Designing a minibinder for a CHAD domain-containing protein

How can a small protein cover a greasy patch bordered by positive charge? This helical site on a CHAD domain-containing protein from Bacillales sets leucine, isoleucine and phenylalanine beside lysine, arginine and glutamine. A partner has to bury the first group while leaving the second with water or polar partners.

The target sequence is: MENLTAEEKQQSVEAFKSIIRKSEKALSHMKTDAPQTRLLEKRMKAARIGAETLLARWEGRELDVCKTDLIEAKKELASLLLTLPSFLKRSKEGSGQRTYIMRRIEAIKVAVFYLDDLIEKIE

The starting minibinder, 89 residues long, is: SDEEVIAELKRIAREGKADELVESLDPSSLKALFRAGVSALIDLSDAGELSEEEAEEVGEVLRKIADKTGAMFSINPETREIFYEDPDD

Predicted starting complex, target first:
């Protein structure tokens, strides 16, 4: 993976924490059995695994996640990489929204890269 | 009600007034309309009470509101899954 500064590493972890916070807020206002509730839960779980994957790589923490969950998290995060660039194209140059979207894209790219490596190595 | 919110958003879409709407309402009112619209869209779609055309019409207005307020919104064209996030503030 490319060389990341300490600031870029911190921004990547914060990007996942932001996804989790927004997903938790959205879930607090939804019926527990709605189909979109299931989609938000999957997104939140994937974001948690993404952040844990970064912290395991960068801080040496243990990653207590089974292979099936790593594969599903990678799938969900990869799906966000198909969605987020369209929002970037529509954001205003130099805006906080553009920076916000860019940080999510960057964090997810790094996490998917590390997830690929982890999944390949687990038996 | 969900039906009343969706009917209003469809009317705005069909009359071509989404741009006027996002420029005329204050940010708090736009955010409230966005949240109500997304909730109604999800509920009626889950119930099978919206056609794909109706969902796209409503979704277009919601996208413009999202753009103005800094939220994100899209409908996946293959799965029909709704992606949305409110902005932090």
């Amino acid at each position: 993976m490319e060389n990341l500064t300490a600031e870029e590493k911190q921004q990547s972890v914060e990007a996942f924490k932001s996804i989790i916070r927004k997903s938790e807020k959205a879930l607090s206002h939804m019926k527990t059995d709605a189909p979109q509730t299931r989609l938000l839960e999957k997104r939140m779980k994937a974001a948690r695994i993404g952040a844990e994957t970064l912290l395991a790589r960068w801080e040496g923490r243990e990653l207590d996640v089974c292979k099936t969950d790593l594969i599903e998290a990678k799938k969900e995060l990869a799906s966000l990489l198909l969605t987020l660039p369209s929002f970037l194209k529509r954001s205003k140059e130099g805006s906080g929204q553009r920076t916000y979207i860019m940080r999510r894209i960057e964090a997810i790219k790094v996490a998917v890269f590390y997830l690929d490596d982890l999944i390949e190595k687990i038996e | 009600s969900d039906e009343e919110v969706i009917a209003e958003l469809k009317r705005i879409a069909r009359e071509g007034k989404a741009d006027e709407l996002v420029e005329s309402l204050d940010p708090s009112s736009l955010k409230a309309l966005f949240r109500a619209g997304v909730s109604a869209l999800i509920d009626l779609s889950d119930a099978g009470e919206l056609s794909e055309e109706e969902a796209e019409e409503v979704g277009e207005v919601l996208r413009k509101i999202a753009d103005k307020t800094g939220a994100m919104f899209s409908i996946n064209p293959e799965t029909r899954e709704i992606f949305y996030e409110d902005p932090d503030d």

All structures and binding outcomes here are computed predictions, and none has been measured at the bench.

At the start, binder Met72 and Phe83, on two strands, meet the hydrophobic patch around target Leu84 and Phe87. Binder Glu85 pairs with target Lys22 and Arg104, and binder Asp67 with target Arg90. Every substitution is made in the binder, and each design is compared with the incumbent, the best design so far.

What happens on changing arginine 63 to glutamate? Predicted affinity rises, and this design becomes the incumbent. Arg63, on the binder's fourth helix, lies against target Arg90, placing two positive charges together. Glu63 only grazes that arginine, so relief of repulsion is a likelier explanation than a new ion pair.

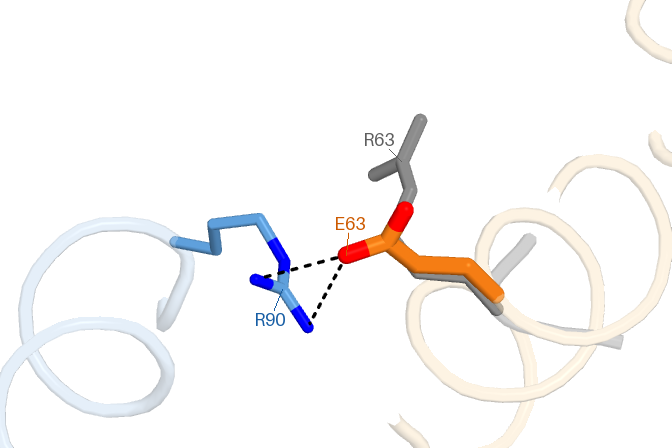
Arginine 63 to glutamate is shown near target Arg90, with the old side chain gray, the new one orange and the target blue. These views use one predicted model apiece and draw its polar contacts as dashes; only those that persist from model to model count as bonds in the text.

Does changing aspartate 43 to glutamate matter? Predicted affinity falls sharply, and Asp43 stays. On the third helix, it only brushes target Lys31, yet with one more methylene the binder has no reliable placement. That faint contact does not explain the loss.

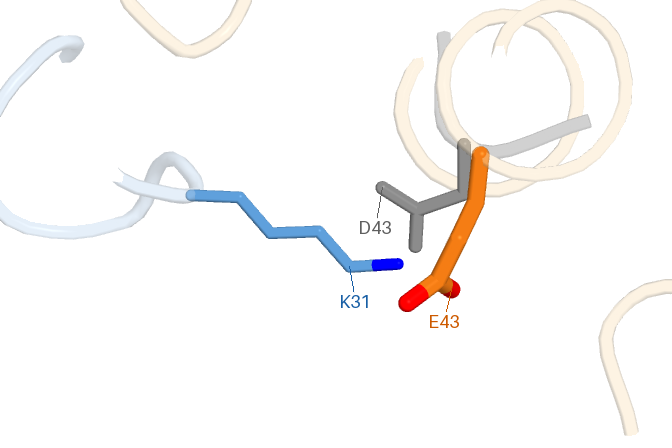
Aspartate 43 to glutamate is overlaid on the earlier pose near target Lys31.

What about isoleucine 42 to histidine, glutamate 81 to isoleucine and phenylalanine 83 to valine? The design is predicted to bind far more weakly and is dropped. Binder positions 42 and 81 still meet target Gln36 and Leu39, respectively. Phe83, however, spans target Arg43, Leu80, Thr83, Leu84 and Phe87, whereas valine reaches only Arg43. Lost hydrophobic burial is a plausible cause, though it is not tested alone.

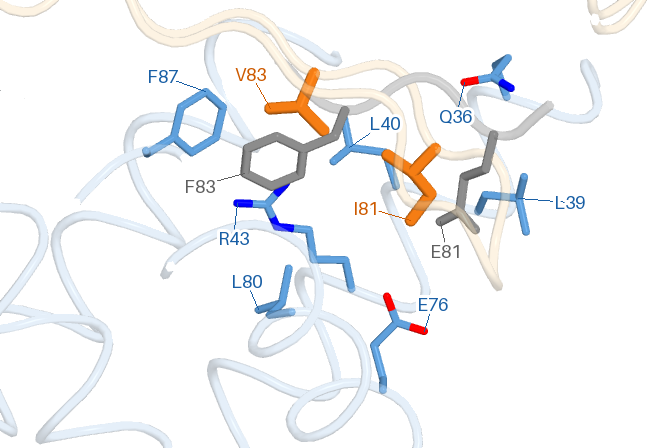
Phenylalanine 83 to valine and glutamate 81 to isoleucine appear with target Leu39, Arg43, Leu80 and Phe87.

How does tyrosine 84 to isoleucine fare? Predicted affinity falls steeply, so the incumbent stands. Tyr84, on the second strand, rests against target Ala26, while the isoleucine design cannot be placed with confidence. This result alone cannot distinguish a need for tyrosine from a poor fit of isoleucine.

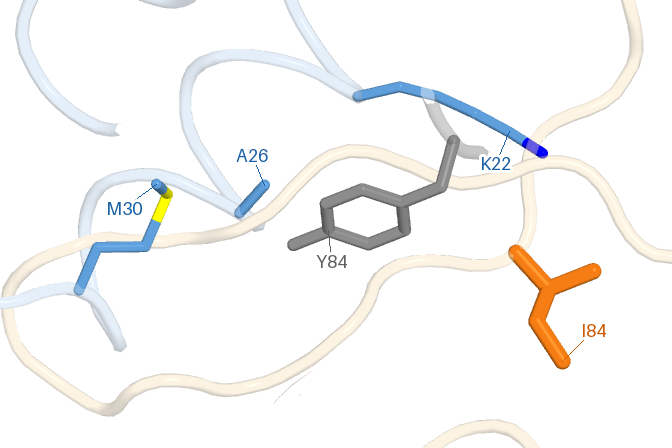
Tyrosine 84 to isoleucine is overlaid on the earlier pose near target Lys22, Ala26 and Met30.

What follows from proline 27 to aspartate, aspartate 43 to tyrosine, arginine 80 to glycine and tyrosine 84 to serine? Predicted binding is much weaker, and none is kept. Beforehand, Pro27 has no stable contact, Asp43 and Arg80 skim target Lys31 and Gln36, and Tyr84 meets target Ala26. Afterward the placement is uncertain, and no single cause can be picked out.

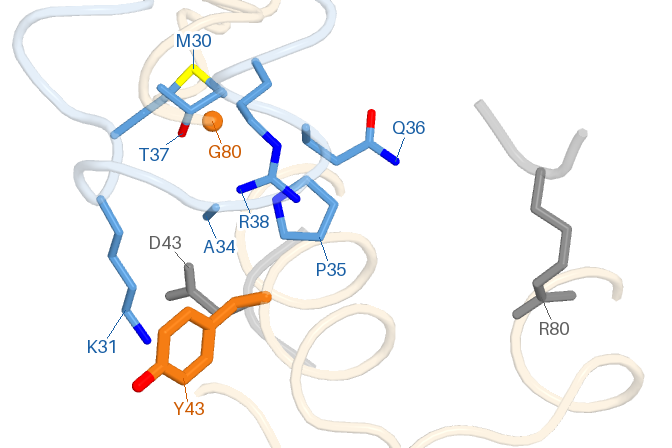
Aspartate 43 to tyrosine and arginine 80 to glycine are overlaid on the earlier pose near target Lys31 and Gln36.

What do glutamate 56 to isoleucine and serine 74 to glutamine do? The design is predicted to bind more tightly, and both carry forward. Position 56 makes no lasting contact either way. On the first strand, Gln74 adds target Ser86 to light contacts with Thr83 and Phe87. Elsewhere, binder Ser45 and the backbone of binder Arg80 gain hydrogen bonds to target Gln36, so the benefit may be indirect.

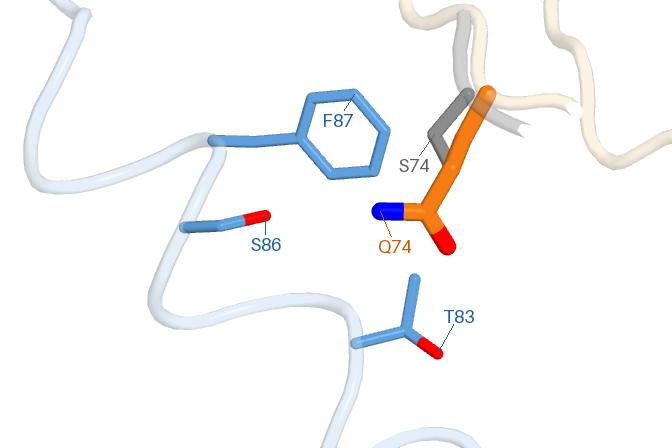
Serine 74 to glutamine appears with target Thr83, Ser86 and Phe87.

And glycine 70 to glutamate with glutamate 85 to methionine? Predicted affinity falls a long way, and both are discarded. The binder's loop at position 70 loses its backbone hydrogen bond to target Gln97. Met85 lies against target Ile19, Lys22 and Arg104, but cannot reproduce glutamate's salt bridge to Arg104 or hydrogen bond to target Tyr100. Packing seems a poor replacement for these polar links.

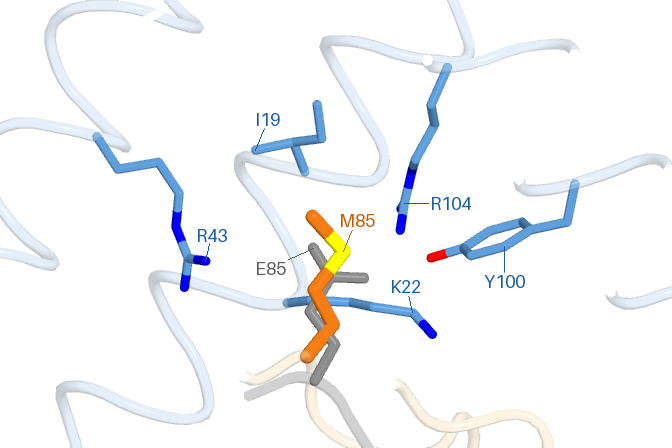
Glutamate 85 to methionine appears with target Ile19, Lys22, Tyr100 and Arg104.

What comes of isoleucine 42 to phenylalanine, aspartate 46 to histidine, phenylalanine 73 to serine and proline 87 to aspartate? The design is predicted to bind much more weakly and is set aside. In the incumbent, Ile42 and Asp46 fit around target Gln36, Phe73 grazes target Phe87 and Arg90, and Pro87's backbone bonds to target Lys22. No dependable arrangement remains. Larger rings may crowd Gln36, or losing Phe73 may loosen the binder's fold.

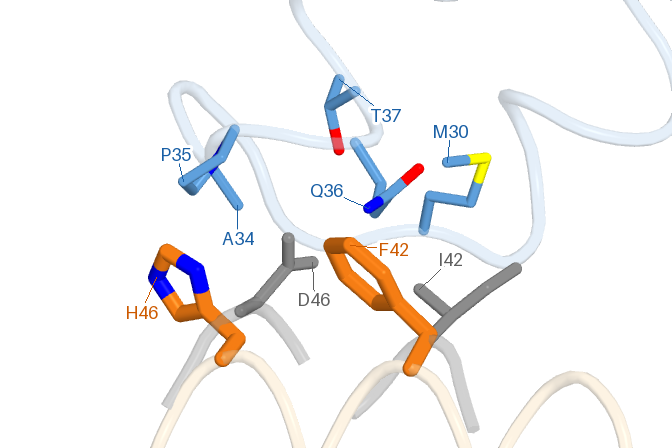
Aspartate 46 to histidine and isoleucine 42 to phenylalanine are overlaid on the earlier pose near target Met30, Pro35 and Gln36.

How about serine 1 to glycine, tyrosine 84 to alanine and aspartate 86 to glutamine? Predicted affinity rises, giving a new incumbent. Position 1 has no steady partner, and position 86 keeps its backbone hydrogen bond to target Lys22. Ala84 gives up target Ala26, while binder Gln74 settles against target Phe87. Credit cannot be assigned, but the tyrosine ring is dispensable here, suggesting that isoleucine's earlier trouble lies in its own branched shape.

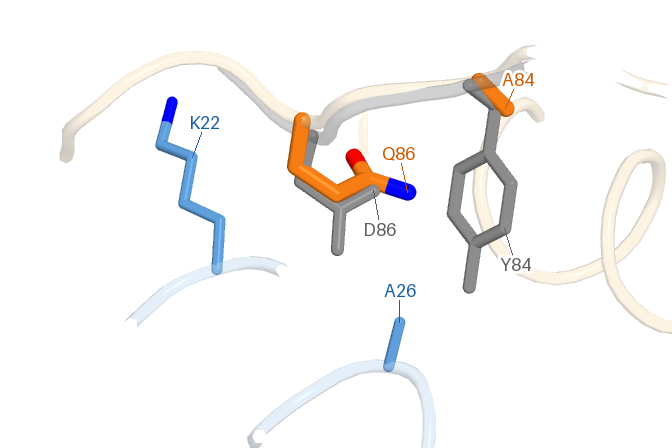
Aspartate 86 to glutamine and tyrosine 84 to alanine appear with target Lys22 and Ala26.

What does arginine 80 to glycine do alone? Predicted affinity falls heavily, so Arg80 remains. Its hydrogen bond to target Gln36 uses the backbone, which glycine also offers, yet the design finds no convincing position. Glycine's flexibility may unsettle the strand that presents this bond.

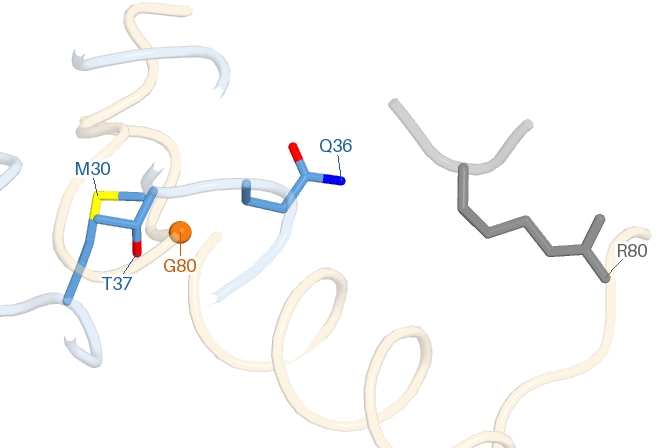
Arginine 80 to glycine is overlaid on the earlier pose near target Met30, Gln36 and Thr37.

What is the effect of serine 39 to leucine? Binding is predicted to be far weaker, and serine is retained. Ser39, on the third helix, has no persistent target contact, and the leucine design's placement is unreliable. The contacts offer no explanation, though the larger side chain may lack room.

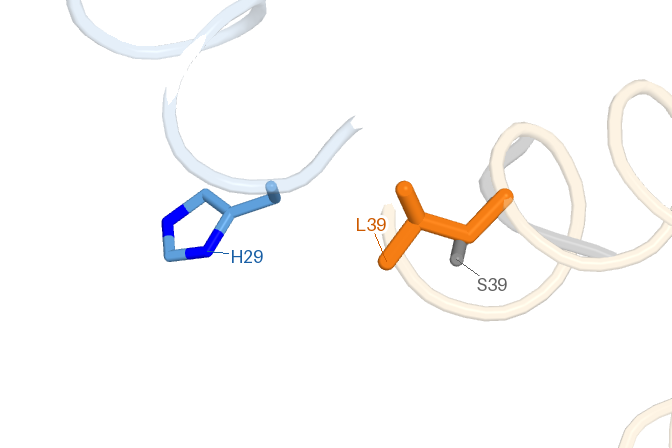
Serine 39 to leucine is overlaid on the earlier pose near target His29.

What if a design combines serine 45 to glycine, aspartate 46 to alanine, aspartate 67 to serine and glutamate 85 to glutamine? Predicted affinity falls sharply, and the incumbent holds. Binder Ser45 and Asp46 ordinarily hydrogen-bond to target Gln36, while Asp67 and Glu85 pair with target Arg90 and Arg104. The new complex is uncertain, plausibly because several polar anchors go at once.

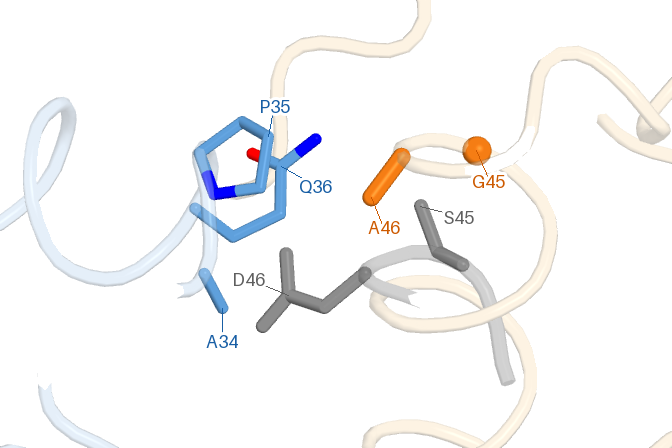
Aspartate 46 to alanine and serine 45 to glycine appear with target Ala34, Pro35 and Gln36.

Where do aspartate 67 to isoleucine, isoleucine 82 to valine and aspartate 88 to glutamate lead? The design is predicted to bind far more weakly and is not kept. Ile67 trades a salt bridge with target Arg90 for packing against Phe87, Arg90 and Ser91. Val82 preserves the contacts with target Gln36, while Glu88 touches target Lys22 without the former salt bridge. The binder shifts, losing links to target Ala34, Gln97 and Ile101, and a new pairing of binder Glu63 with Arg90 apparently cannot compensate.

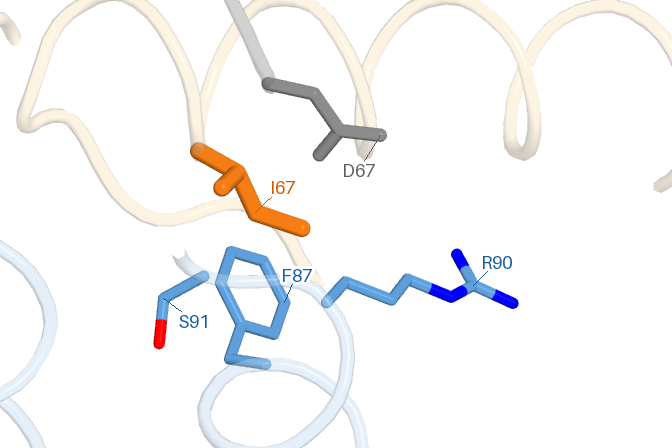
Aspartate 67 to isoleucine appears with target Phe87, Arg90 and Ser91.

What results from proline 27 to aspartate, serine 45 to alanine, glutamine 74 to threonine and glutamine 86 to aspartate? This design is predicted to bind more tightly and takes over as incumbent. Asp27 has no steady contact, Thr74 still leans on target Phe87, and the restored Asp86 keeps the backbone bond to target Lys22. Ala45 loses a hydrogen bond to target Gln36, and binder Asp88 its salt bridge to Lys22, so the contacts leave the gain unexplained.

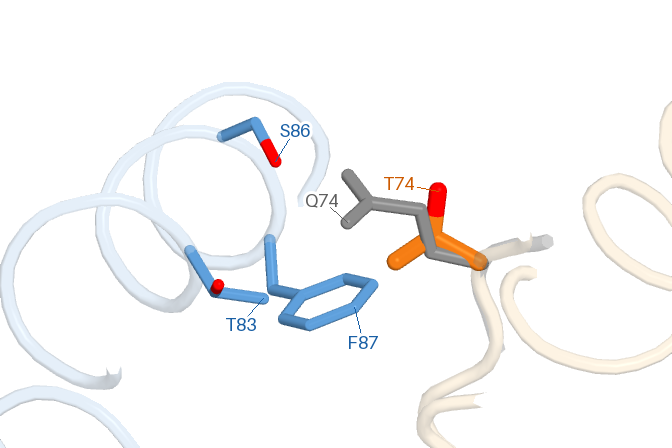
Glutamine 74 to threonine appears with target Thr83, Ser86 and Phe87.

How does leucine 25 to aspartate fare alongside alanine 45 to serine? Predicted affinity falls greatly, and neither is adopted. Ser45 recovers its hydrogen bond to target Gln36, and loop position 25 has no regular target contact in either form. Since earlier incumbents tolerate Ser45, suspicion rests on Asp25, whose charge might disturb the binder's own packing.

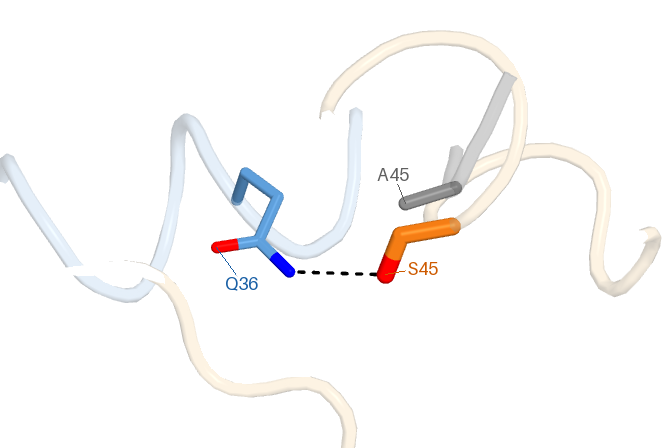
Alanine 45 to serine appears with target Gln36.

What about aspartate 46 to serine, glutamate 49 to lysine and phenylalanine 83 to lysine? Much weaker binding is predicted, leaving the incumbent in place. Glu49 has no stable partner, but Asp46 fits against target Ala34, Pro35 and Gln36, and Phe83 covers the hydrophobic patch. No trustworthy placement emerges. Lysine at 83 would bring positive charge to that patch, beside target Arg43, probably a costly mismatch.

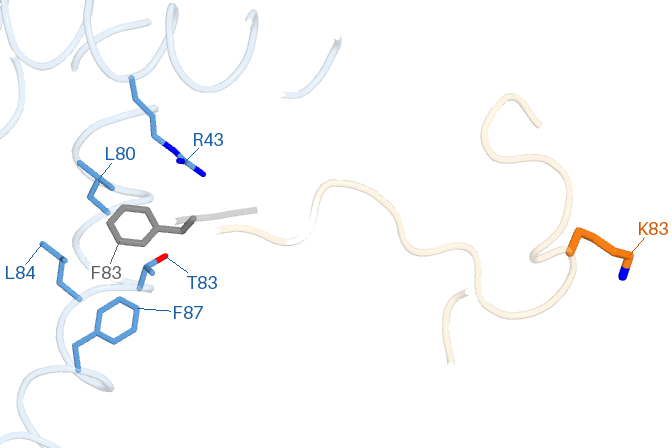
Phenylalanine 83 to lysine is overlaid on the earlier pose near target Arg43, Leu80, Leu84 and Phe87.

What happens with methionine 72 to tyrosine and glutamate 85 to glutamine? Predicted affinity falls steeply, and both are rejected. Flexible Met72 nestles among target Leu84, Phe87 and Ile101, where a rigid ring may not fit. Glutamine keeps Glu85's shape but lacks the charge that pairs with target Lys22 and Arg104. With the new arrangement in doubt, either could be responsible.

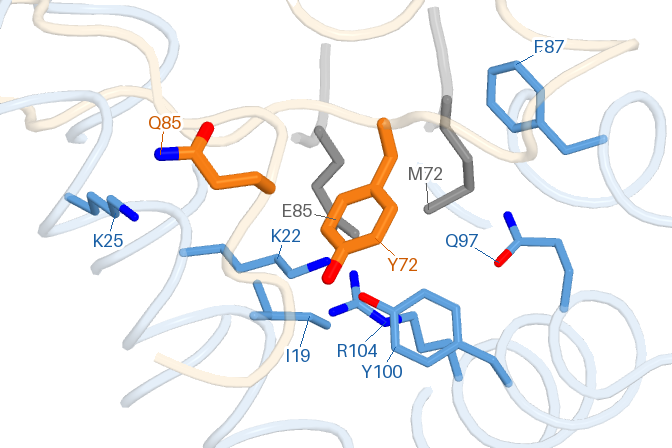
Methionine 72 to tyrosine and glutamate 85 to glutamine are overlaid on the earlier pose near target Lys22, Phe87, Tyr100 and Arg104.

And alanine 45 to proline, phenylalanine 73 to leucine, glutamate 81 to tryptophan and glutamate 85 to leucine? The design is predicted to bind much more weakly and goes no further. Ala45 and Phe73 touch the target only lightly, and Glu81 rests on target Leu39, but their replacements cannot be located reliably. Leucine cannot supply Glu85's salt bridges, and proline may distort the third helix.

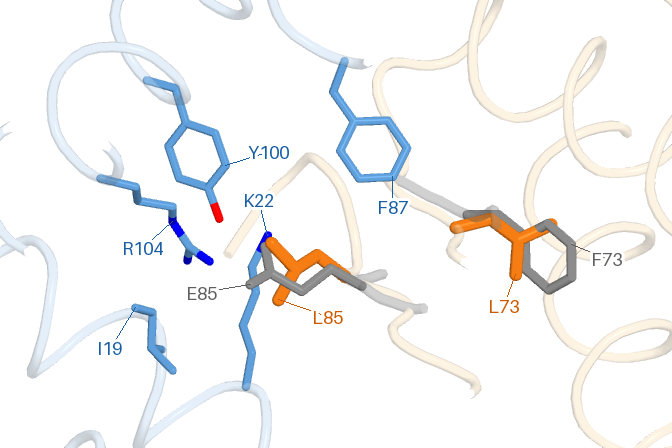
Glutamate 85 to leucine and phenylalanine 73 to leucine are overlaid on the earlier pose near target Lys22, Phe87 and Arg104.

What do glycine 1 to serine, alanine 55 to lysine, glutamate 63 to arginine and phenylalanine 73 to valine bring? Predicted affinity falls sharply, and the incumbent is unchanged. Of the original residues, only Phe73 even brushes the target, at Phe87 and Arg90, and the new placement is unresolved. Arg63 may revive the repulsion with Arg90, though the other substitutions could contribute.

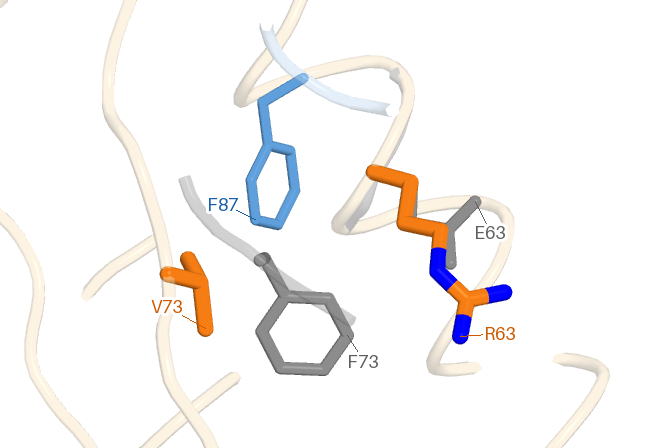
Phenylalanine 73 to valine and glutamate 63 to arginine are overlaid on the earlier pose near target Phe87.

The best design overall is predicted to bind far more tightly than the start, with a confidently modelled interface. It differs by Gly1, Asp27, Ala45, Ile56, Glu63, Thr74 and Ala84.

Its sequence is: GDEEVIAELKRIAREGKADELVESLDDSSLKALFRAGVSALIDLADAGELSEEEAIEVGEVLEKIADKTGAMFTINPETREIFAEDPDD

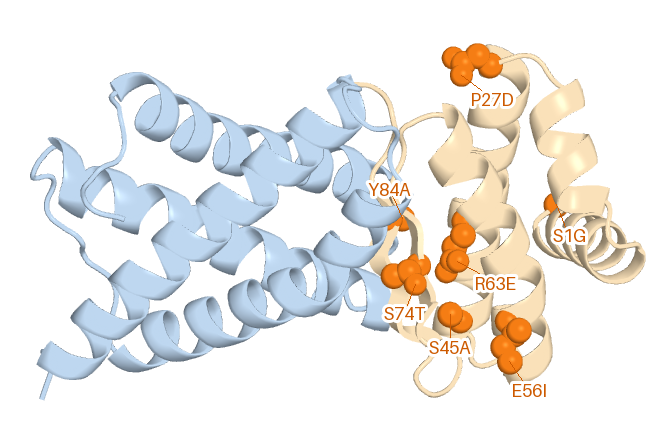
The final complex shows the target in pale blue, the binder in pale orange and side chains differing from the start as orange spheres.

The predictions favor a binder with hydrophobic side chains over the greasy patch: methionine at 72 against target Leu84, Phe87 and Ile101, and phenylalanine at 83 against target Arg43, Leu80, Thr83 and Phe87. Around it they favor acids, with binder Glu85 meeting target Lys22, Tyr100 and Arg104, and binder Asp67 meeting target Arg90. Binder Ile42 and Asp46 and the backbone at 80 and 82 hold target Gln36, while the backbone at 70 and 86 bonds to target Gln97 and Lys22.

Most of these preferences are inferred from combined substitutions, and only glutamate in place of arginine at 63 is an isolated gain. Single substitutions argue against leucine at 39, glutamate at 43, glycine at 80 and isoleucine at 84, although alanine is tolerated at 84. More broadly, the predictions discourage placing positive charge beside the target's arginines, removing the acids that pair with them, and putting small or charged side chains at binder position 83.